Designing a minibinder against an HTH asnC-type domain-containing protein

The target is an HTH asnC-type domain-containing protein.

Target sequence: MKPDLDEIDDKILALLMDNARLPVTSIAKSVGIARTTVIARIAALEKRGVIAGYGLKLNQKMVQPAVRAYVGLSVEARYAAGLIKYLQQLPETETLCAVSGAIDYMLTLRCSNTETLDKLLDQIGALDGVRQTSTSIILSKRIDRGAL

Starting binder sequence: SPNAEGYFLLEIIALAIRQVSKEMARQPVERIDERWGRAQRNQIEQAMRAARRLMQHEDPDIRREARELMRQAQRAMRELERLMREAERVRRQ

The predicted pose of the binder on its target:
């Protein structure tokens, strides 16, 4: 069960989700509470783990572009746990989702270069219990509302 | 820069074509059906469209590399069509 959050916590979280660098004084003014109350509320949210951390949104055009692929996986059930453990250990694993339909999992990979992606795709296809893979290399992002 | 973006796209297109070629070499004939063939065709066609756009690039070296990728994609398409015909022949037996 998730922790109970009151209306003040919800407003603070919404403001920080929009701008994590928003000054405490601005948050206090927007919510209509004392600055010291905002500080205490944020600290409590962090301590309780409601705020798990903070991250950066990077401009993809200003950093080295990543090579990405979607990989559909059909996997024998008895090998699924081993496959998930293997993929969890890879820094290139961006997401792994169990999906409905003809495939069992949808894997997204993010690599620094094409050579790494090529080798990794071969390795994944050779894993025990992987019956079939269906790989789509991302040629471009036409719409991108995500962070990295 | 337009040249750095062009060279990046050339690498991506080459990888995409290579992955289709590997899939075609790996797939047993009894698993080749119309759905699988459409998926491979779509990927090759997207690679061809991307290569065609780079054939209009300002840099002649990038244009030359894009033409080579177009030839590679065309070869991949011919191989796909061969595999689809072979799979259809086997199903009729």
């Amino acid at each position: 069960m998730k922790p109970d959050l009151d209306e003040i916590d919800d407003k603070i979280l919404a403001l920080l989700m929009d701008n994590a660098r928003l000054p405490v004084t601005s948050i206090a003014k927007s919510v209509g509470i004392a600055r010291t109350t905002v500080i205490a509320r944020i600290a409590a949210l962090e301590k309780r783990g409601v705020i798990a951390g903070y991250g950066l949104k990077l401009n993809q055009k200003m950093v080295q572009p990543a090579v990405r692929a979607y990989v559909g996986l059909s996997v024998e059930a008895r090998y699924a746990a081993g496959l998930i453990k293997y993929l969890q250990q890879l820094p290139e694993t961006e997401t792994l989702c169990a999906v409905s339909g003809a495939i069992d999992y949808m894997l997204t990979l993010r690599c620094s270069n094409t050579e790494t992606l090529d080798k990794l795709l071969d390795q994944i296809g050779a894993l025990d219990g992987v019956r079939q893979t269906s790989t789509s290399i991302i040629l471009s992002k036409r719409i991108d509302r995500g962070a990295l | 820069s337009p040249n750095a973006e062009g060279y990046f796209l050339l690498e991506i297109i080459a990888l995409a074509i290579r992955q289709v070629s590997k899939e075609m070499a790996r797939q047993p004939v009894e698993r080749i059906d119309e759905r699988w063939g459409r998926a491979q065709r779509n990927q090759i066609e997207q690679a061809m469209r991307a290569a065609r756009r780079l054939m209009q690039h300002e840099d002649p070296d990038i244009r030359r590399e894009a033409r080579e990728l177009m030839r590679q994609a065309q070869r991949a398409m011919r191989e796909l069509e061969r595999l689809m015909r072979e799979a259809e022949r086997v199903r009729r037996q």

All structures and binding outcomes described here are computed predictions, and none has been measured.

1. The first step makes two substitutions in the binder, Phe8 to His and Gln43 to Asn. Phe8, in helix 1, rests against target Pro65 and Val67, while Gln43, in helix 2, hydrogen-bonds to the backbone of target Thr135. Predicted affinity rises, and this variant becomes the parent sequence, the one on which further substitutions are made. His8 only grazes its neighbours, but Asn43 keeps the backbone bond and adds a hydrogen bond to target Ser136. Binder Glu23 also engages target Thr133 and Ser134. Closer pairing with this strand may explain the gain, though neither substitution is tested alone.

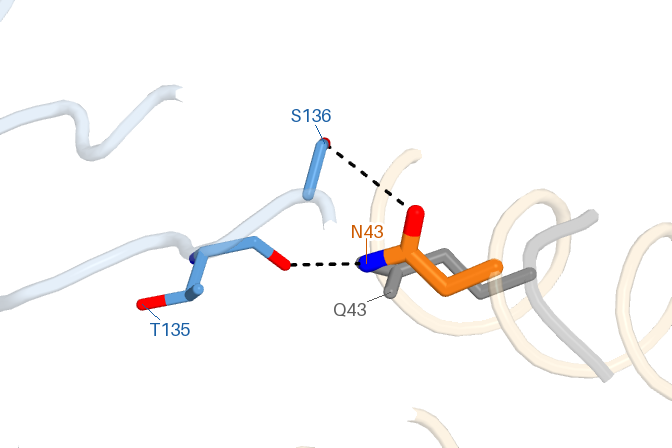
Gln43 to Asn, with the old side chain in gray, the new one in orange, and target Thr135 and Ser136 in blue. Only one of the repeated predictions is pictured each time, with dashes for its possible hydrogen bonds; the discussion ignores those that don't recur across predictions.

2. Binder Gln19 to Met changes a helix 1 residue that lies against target Leu121. The variant is predicted to bind more weakly and is set aside. Met19 still touches Leu121, but binder Glu23 loses its packing against target Thr133 and Thr135, and binder Trp36 loses its hydrogen bond to the Thr133 backbone. The cost may therefore be indirect, arising along the target strand.

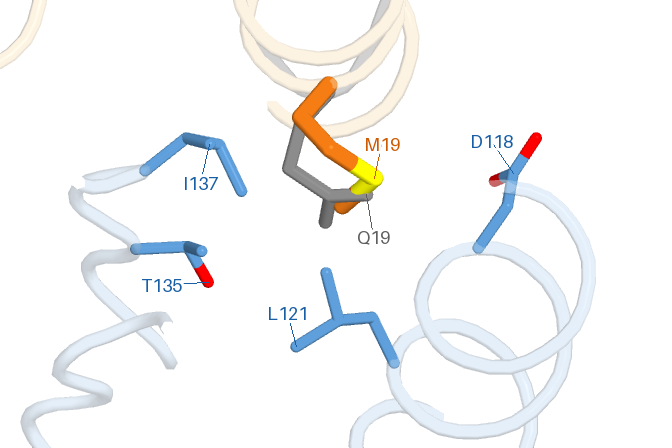
Gln19 to Met, beside target Asp118, Leu121, Thr135 and Ile137.

3. This step combines Ile12 to Tyr and Leu15 to Ile in binder helix 1. Ile12 touches target Leu139, and Leu15 nestles among target Thr114, Leu117, Asp118 and Ile137. Predicted affinity falls sharply, so the parent sequence stays. Tyr12 reaches further, adding target Val67, Thr114 and Ile137, but Ile15 misses Leu117. Binder Ala16 also loses contact with Ile137, and binder Lys22 loses its salt bridge to Asp118. The new shapes may together unsettle how the helix sits.

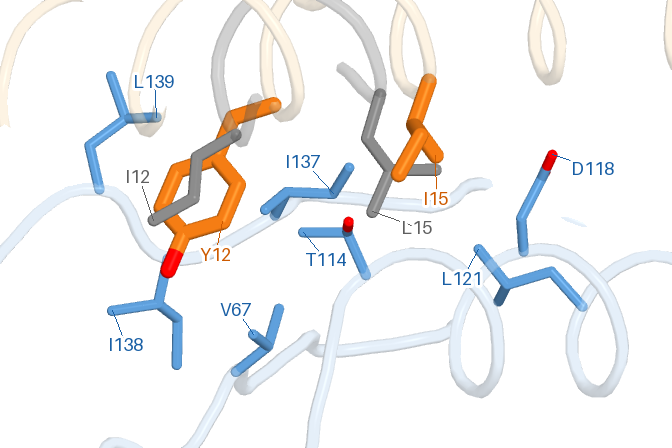
Ile12 to Tyr and Leu15 to Ile, among target residues including Val67, Thr114, Asp118, Ile137 and Leu139.

4. Binder Leu15 to Ile is now made alone, at the same site among target Thr114, Leu117, Asp118 and Ile137. It is predicted to impair binding and is not kept. Contact with Leu117 again disappears, although binder Gln40 gains a hydrogen bond to target Ser134. Isoleucine branches closer to the backbone than leucine and probably fills this recess less well. The loss is smaller than in step 3, suggesting that Tyr12 adds its own penalty there.

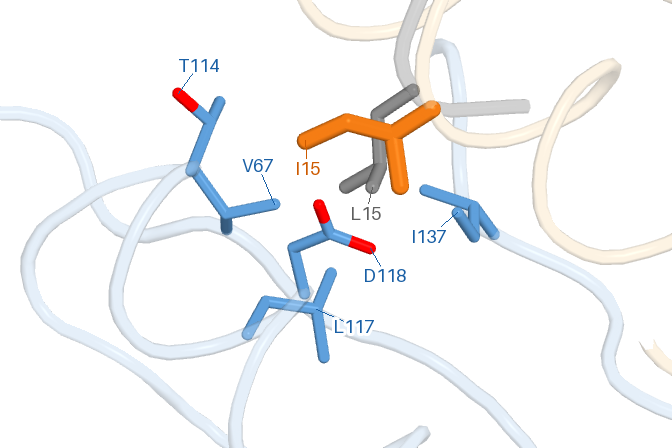
Leu15 to Ile, surrounded by target Val67, Thr114, Leu117, Asp118 and Ile137.

5. Binder Lys22 to Glu reverses the charge of a helix 1 residue that forms salt bridges with target Asp118 and Asp122. The substitution is predicted to be severely damaging, and Lys22 stays. Glu22 places a negative charge near Asp122, so attraction has probably become repulsion. A new salt bridge from binder Arg18 to Asp122 does not make up the difference.

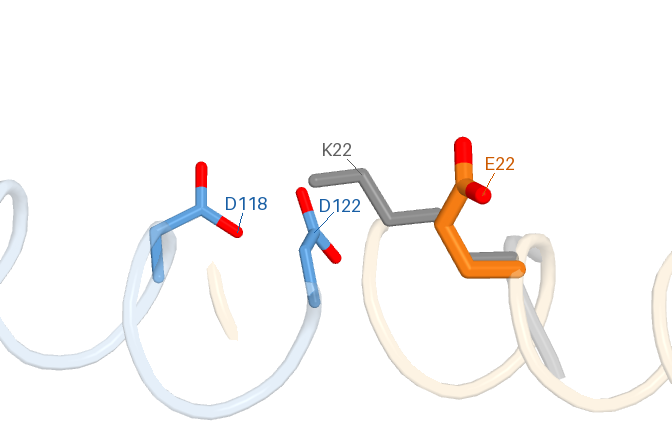
Lys22 to Glu, facing target Asp118 and Asp122.

6. Binder Glu23 to Pro alters a helix 1 residue that lies along target Thr133, Ser134 and Thr135, hydrogen-bonding to the threonines and to the Thr135 backbone. Predicted affinity is lower, and the parent sequence is retained. Pro23 makes no lasting contact with the target. Binder Gln27 also loses target Gln132, and binder Trp36 loses its bond to the Thr133 backbone. Removing the polar contacts is a likely cause, and proline, which lacks a backbone amide hydrogen, may also distort the helix.

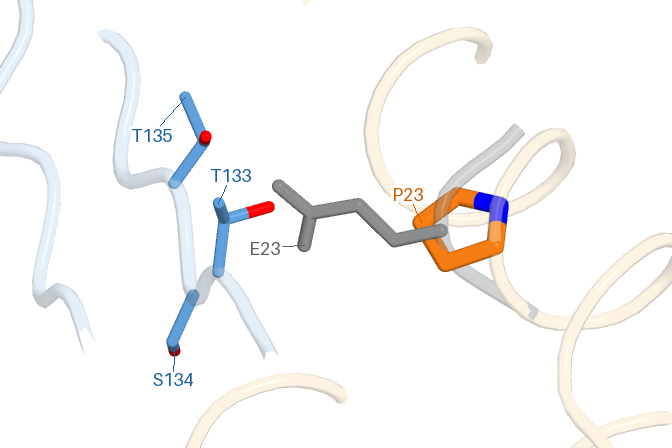
Glu23 to Pro, alongside target Thr133, Ser134 and Thr135.

7. Binder Lys22 to Asn puts a short, neutral side chain in place of the lysine that pairs with target Asp118 and Asp122. This design is predicted to bind more weakly and is dropped. Asn22 hydrogen-bonds to Asp122, as does binder Gln19, but the salt bridges from position 22 are gone. The penalty is milder than for glutamate, consistent with a site that prefers positive to neutral, and neutral to negative.

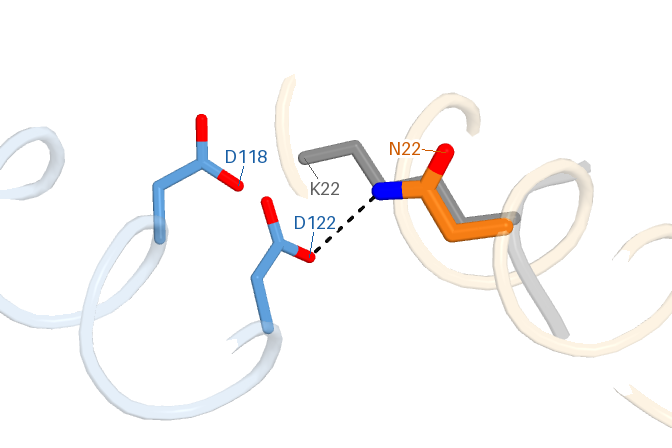
Lys22 to Asn, near target Asp118 and Asp122.

8. Binder Gln19 to Arg returns to the residue that rests on target Leu121. The substitution is predicted to improve binding and joins the parent sequence. Arg19 keeps Leu121, touches target Ile137, forms salt bridges with target Asp118 and Asp122, and hydrogen-bonds to the Asp118 backbone. Arginine offers a nonpolar stem and a charged tip, so better packing, charge pairing or both could be responsible.

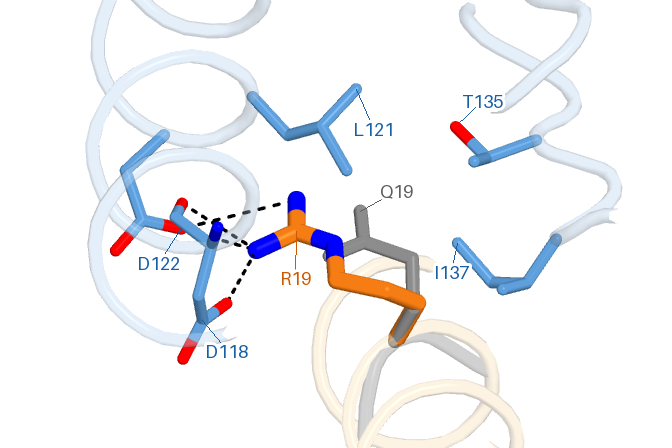
Gln19 to Arg, with target Asp118, Leu121, Asp122, Thr135 and Ile137.

9. Binder Ile12 to Leu reshapes the side chain that touches target Leu139, without changing its size. Predicted affinity is higher, and Leu12 is carried forward. It contacts target Val67 and Ile137 as well as Leu139. Binder Leu9 now meets Leu139 too, and binder Arg19 meets target Thr135, although binder Arg31 loses a bond to the backbone of target Arg131. Leucine seems to fit this hydrophobic patch. Since tyrosine also reaches these residues in step 3, shape probably matters more than reach alone.

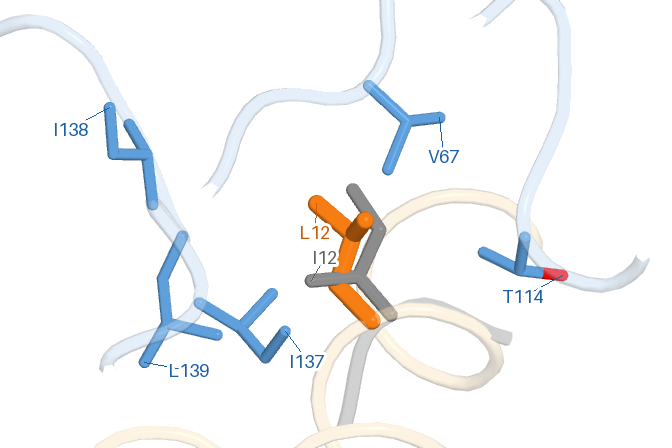
Ile12 to Leu, among target Val67, Thr114, Ile137, Ile138 and Leu139.

10. Binder Arg19 to Val replaces the residue that pairs with target Asp118 and Asp122 and lies against target Leu121 and Thr135. Predicted affinity is essentially unchanged, and the parent sequence keeps Arg19. Val19 cannot form salt bridges, yet it preserves the packing on Leu121 and Thr135. Elsewhere, binder Arg31 regains its bond to the backbone of target Arg131, while binder Leu12 loses target Ile137. Charge thus appears dispensable at position 19. Given the result with methionine, fit probably counts for more than simply being nonpolar.

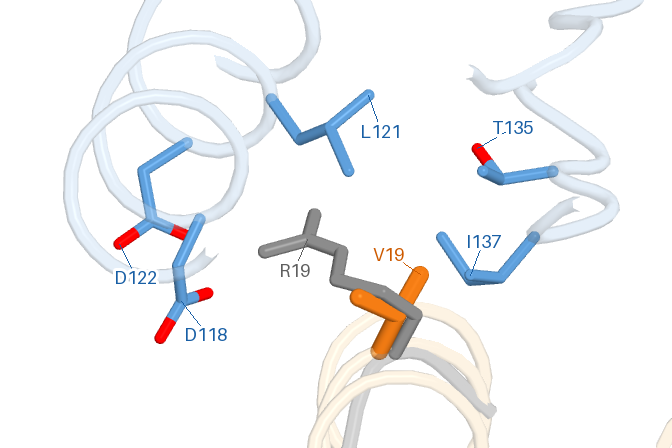
Arg19 to Val, beside target Asp118, Leu121, Asp122, Thr135 and Ile137.

11. Binder Arg26 to Phe changes a residue at the end of helix 1 that leans on target Gly125. The substitution is predicted to be tolerated, with no clear gain, and is not adopted. Phe26 finds no stable partner, while binder Arg35 gains a hydrogen bond to target Gln132. The Gly125 contact probably contributes little.

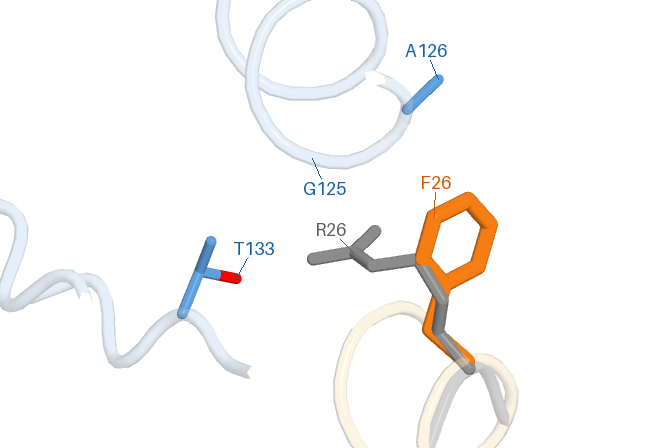
Arg26 to Phe, near target Gly125, Ala126 and Thr133.

12. Binder Asn43 to Leu puts a nonpolar side chain where helix 2 hydrogen-bonds to target Ser136 and the backbone of target Thr135. Predicted affinity falls steeply, and Asn43 is retained. Leu43 touches Ser136, but its side chain cannot hydrogen-bond. Binder Glu23 also loses its hold on target Thr133, and binder Arg19 no longer rests on Thr135. Leucine likely covers polar groups on the strand without satisfying them, disturbing nearby contacts as well.

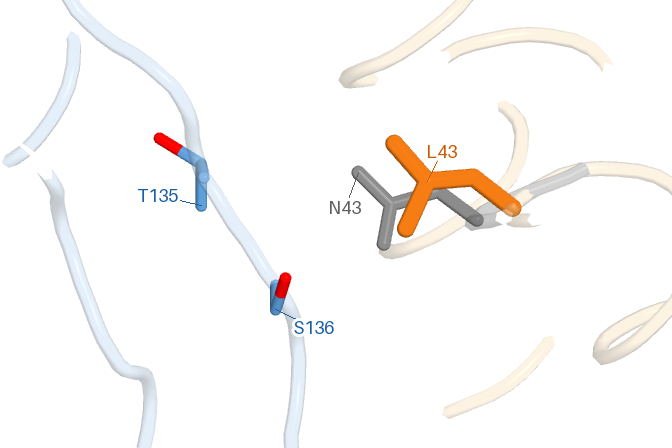
Asn43 to Leu, next to target Thr135 and Ser136.

13. Binder Arg53 to Glu reverses a positive charge in helix 2 that sits near the likewise positive target Arg142. Predicted affinity holds about level, so the parent sequence stands. The like-charge pairing is gone, but Glu53 forms no persistent contact. These side chains may be mobile and screened by water, leaving little repulsion to relieve.

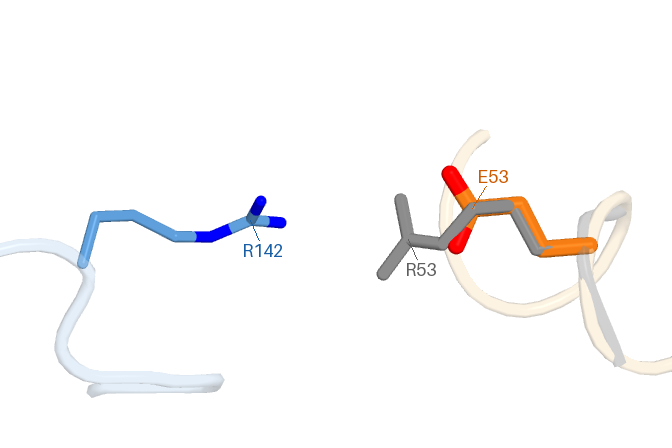
Arg53 to Glu, shown with target Arg142.

14. Binder Gln27 to Met alters a loop residue that lies against target Gln132. The variant is predicted to bind about as tightly as the parent sequence and is not kept. Met27 makes the same contact, while binder Gln40 loses its hydrogen bond to target Ser134. Simple packing, which either side chain can supply, seems sufficient here.

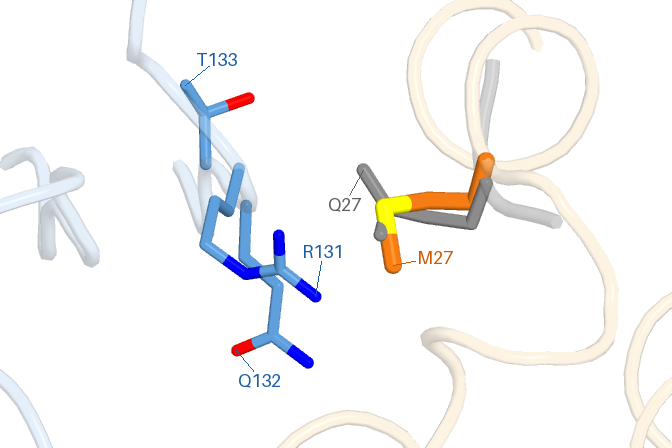
Gln27 to Met, beside target Arg131, Gln132 and Thr133.

15. Binder Trp36 to Phe shrinks an aromatic residue in helix 2 that rests on target Gln132 and hydrogen-bonds to the backbone of target Thr133. The effect on binding is predicted to be neutral, and Trp36 stays. Phe36 still meets Gln132 but has no ring nitrogen to donate the hydrogen bond, which suggests that this bond adds little.

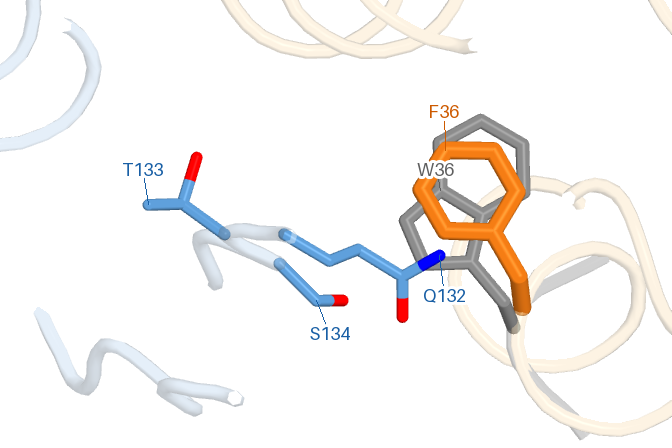
Trp36 to Phe, alongside target Gln132, Thr133 and Ser134.

16. Binder Arg31 to Glu changes a loop residue that lies near the positive target Arg131 and hydrogen-bonds through its own backbone to target Gln132. Predicted affinity barely moves, and the parent sequence is unchanged. Glu31 keeps the backbone bond and forms a salt bridge with Arg131. Binder Asn43 gains packing against target Ser136, while binder Gln40 loses its bond to target Ser134. A salt bridge from a flexible loop may only just repay the cost of ordering its partners and displacing water.

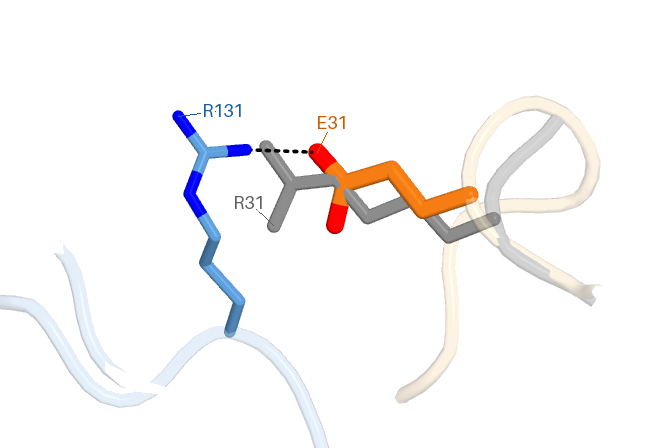
Arg31 to Glu, shown with target Arg131.

17. This step pairs Lys22 to Arg with Trp36 to Gln in the binder. Lys22 forms salt bridges with target Asp118 and Asp122, and Trp36 contacts target Gln132 and the Thr133 backbone. Predicted affinity is about the same, and neither substitution is adopted. Arg22 pairs with Asp122 alone, Gln36 only brushes the strand, and binder Arg19 and Gln40 lose hydrogen bonds to the target. The outcome fits a need for positive charge at position 22 and a permissive position 36, though opposing effects could be cancelling.

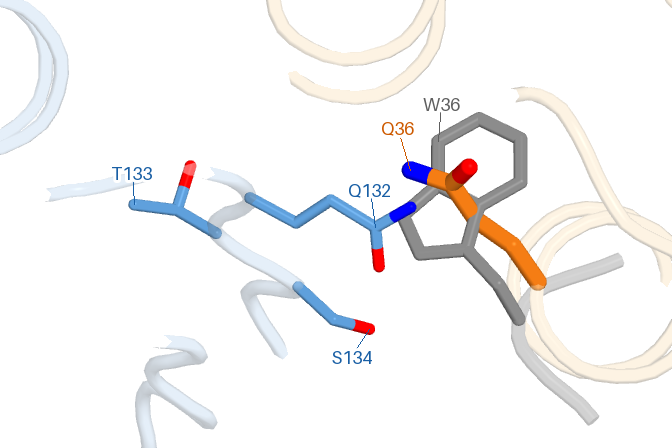
Trp36 to Gln, near target Gln132, Thr133 and Ser134.

The best design overall is the parent sequence reached in step 9. It carries Phe8 to His, Ile12 to Leu, Gln19 to Arg and Gln43 to Asn, and is predicted to bind far more tightly than the starting binder.

Final binder sequence: SPNAEGYHLLELIALAIRRVSKEMARQPVERIDERWGRAQRNNIEQAMRAARRLMQHEDPDIRREARELMRQAQRAMRELERLMREAERVRRQ

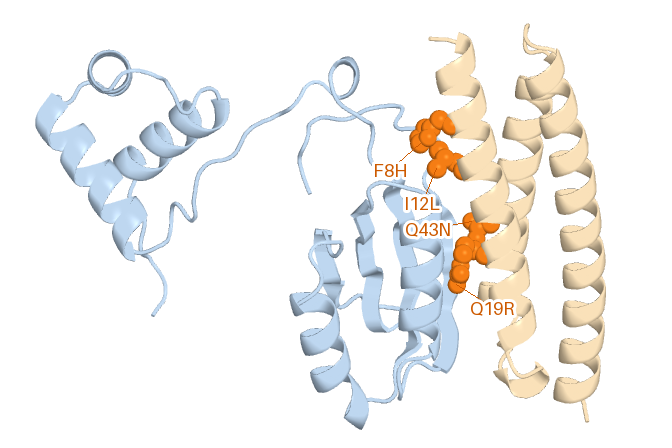
The whole final complex, with the target in pale blue, the binder in pale orange, and side chains that differ from the start as orange spheres.

The predictions favor a binder that meets three features of this target. The first is the largely hydrophobic surface around target Val67, Leu117, Ile137 and Leu139, best matched by leucine at binder positions 12 and 15. Isoleucine gives lower predicted affinity at either position, and tyrosine at 12 looks unfavorable, although it is tested only in combination.

The second is the acidic pair, target Asp118 and Asp122, where the predictions favor a positive side chain at binder position 22. Nearby position 19 does similarly well with arginine or valine, each packing against target Leu121 and Thr135.

The third is the target strand from Thr133 to Ser136, where hydrogen-bonding side chains are favored, namely binder Glu23 and Asn43. By comparison, binder positions 26, 27, 31, 36 and 53 accept the substitutions tried with little predicted effect, even when a like-charge pairing is removed. The predictions argue against methionine at 19, neutral asparagine at 22 and proline at 23, and most strongly against a negative charge at 22 or a nonpolar side chain such as leucine at 43.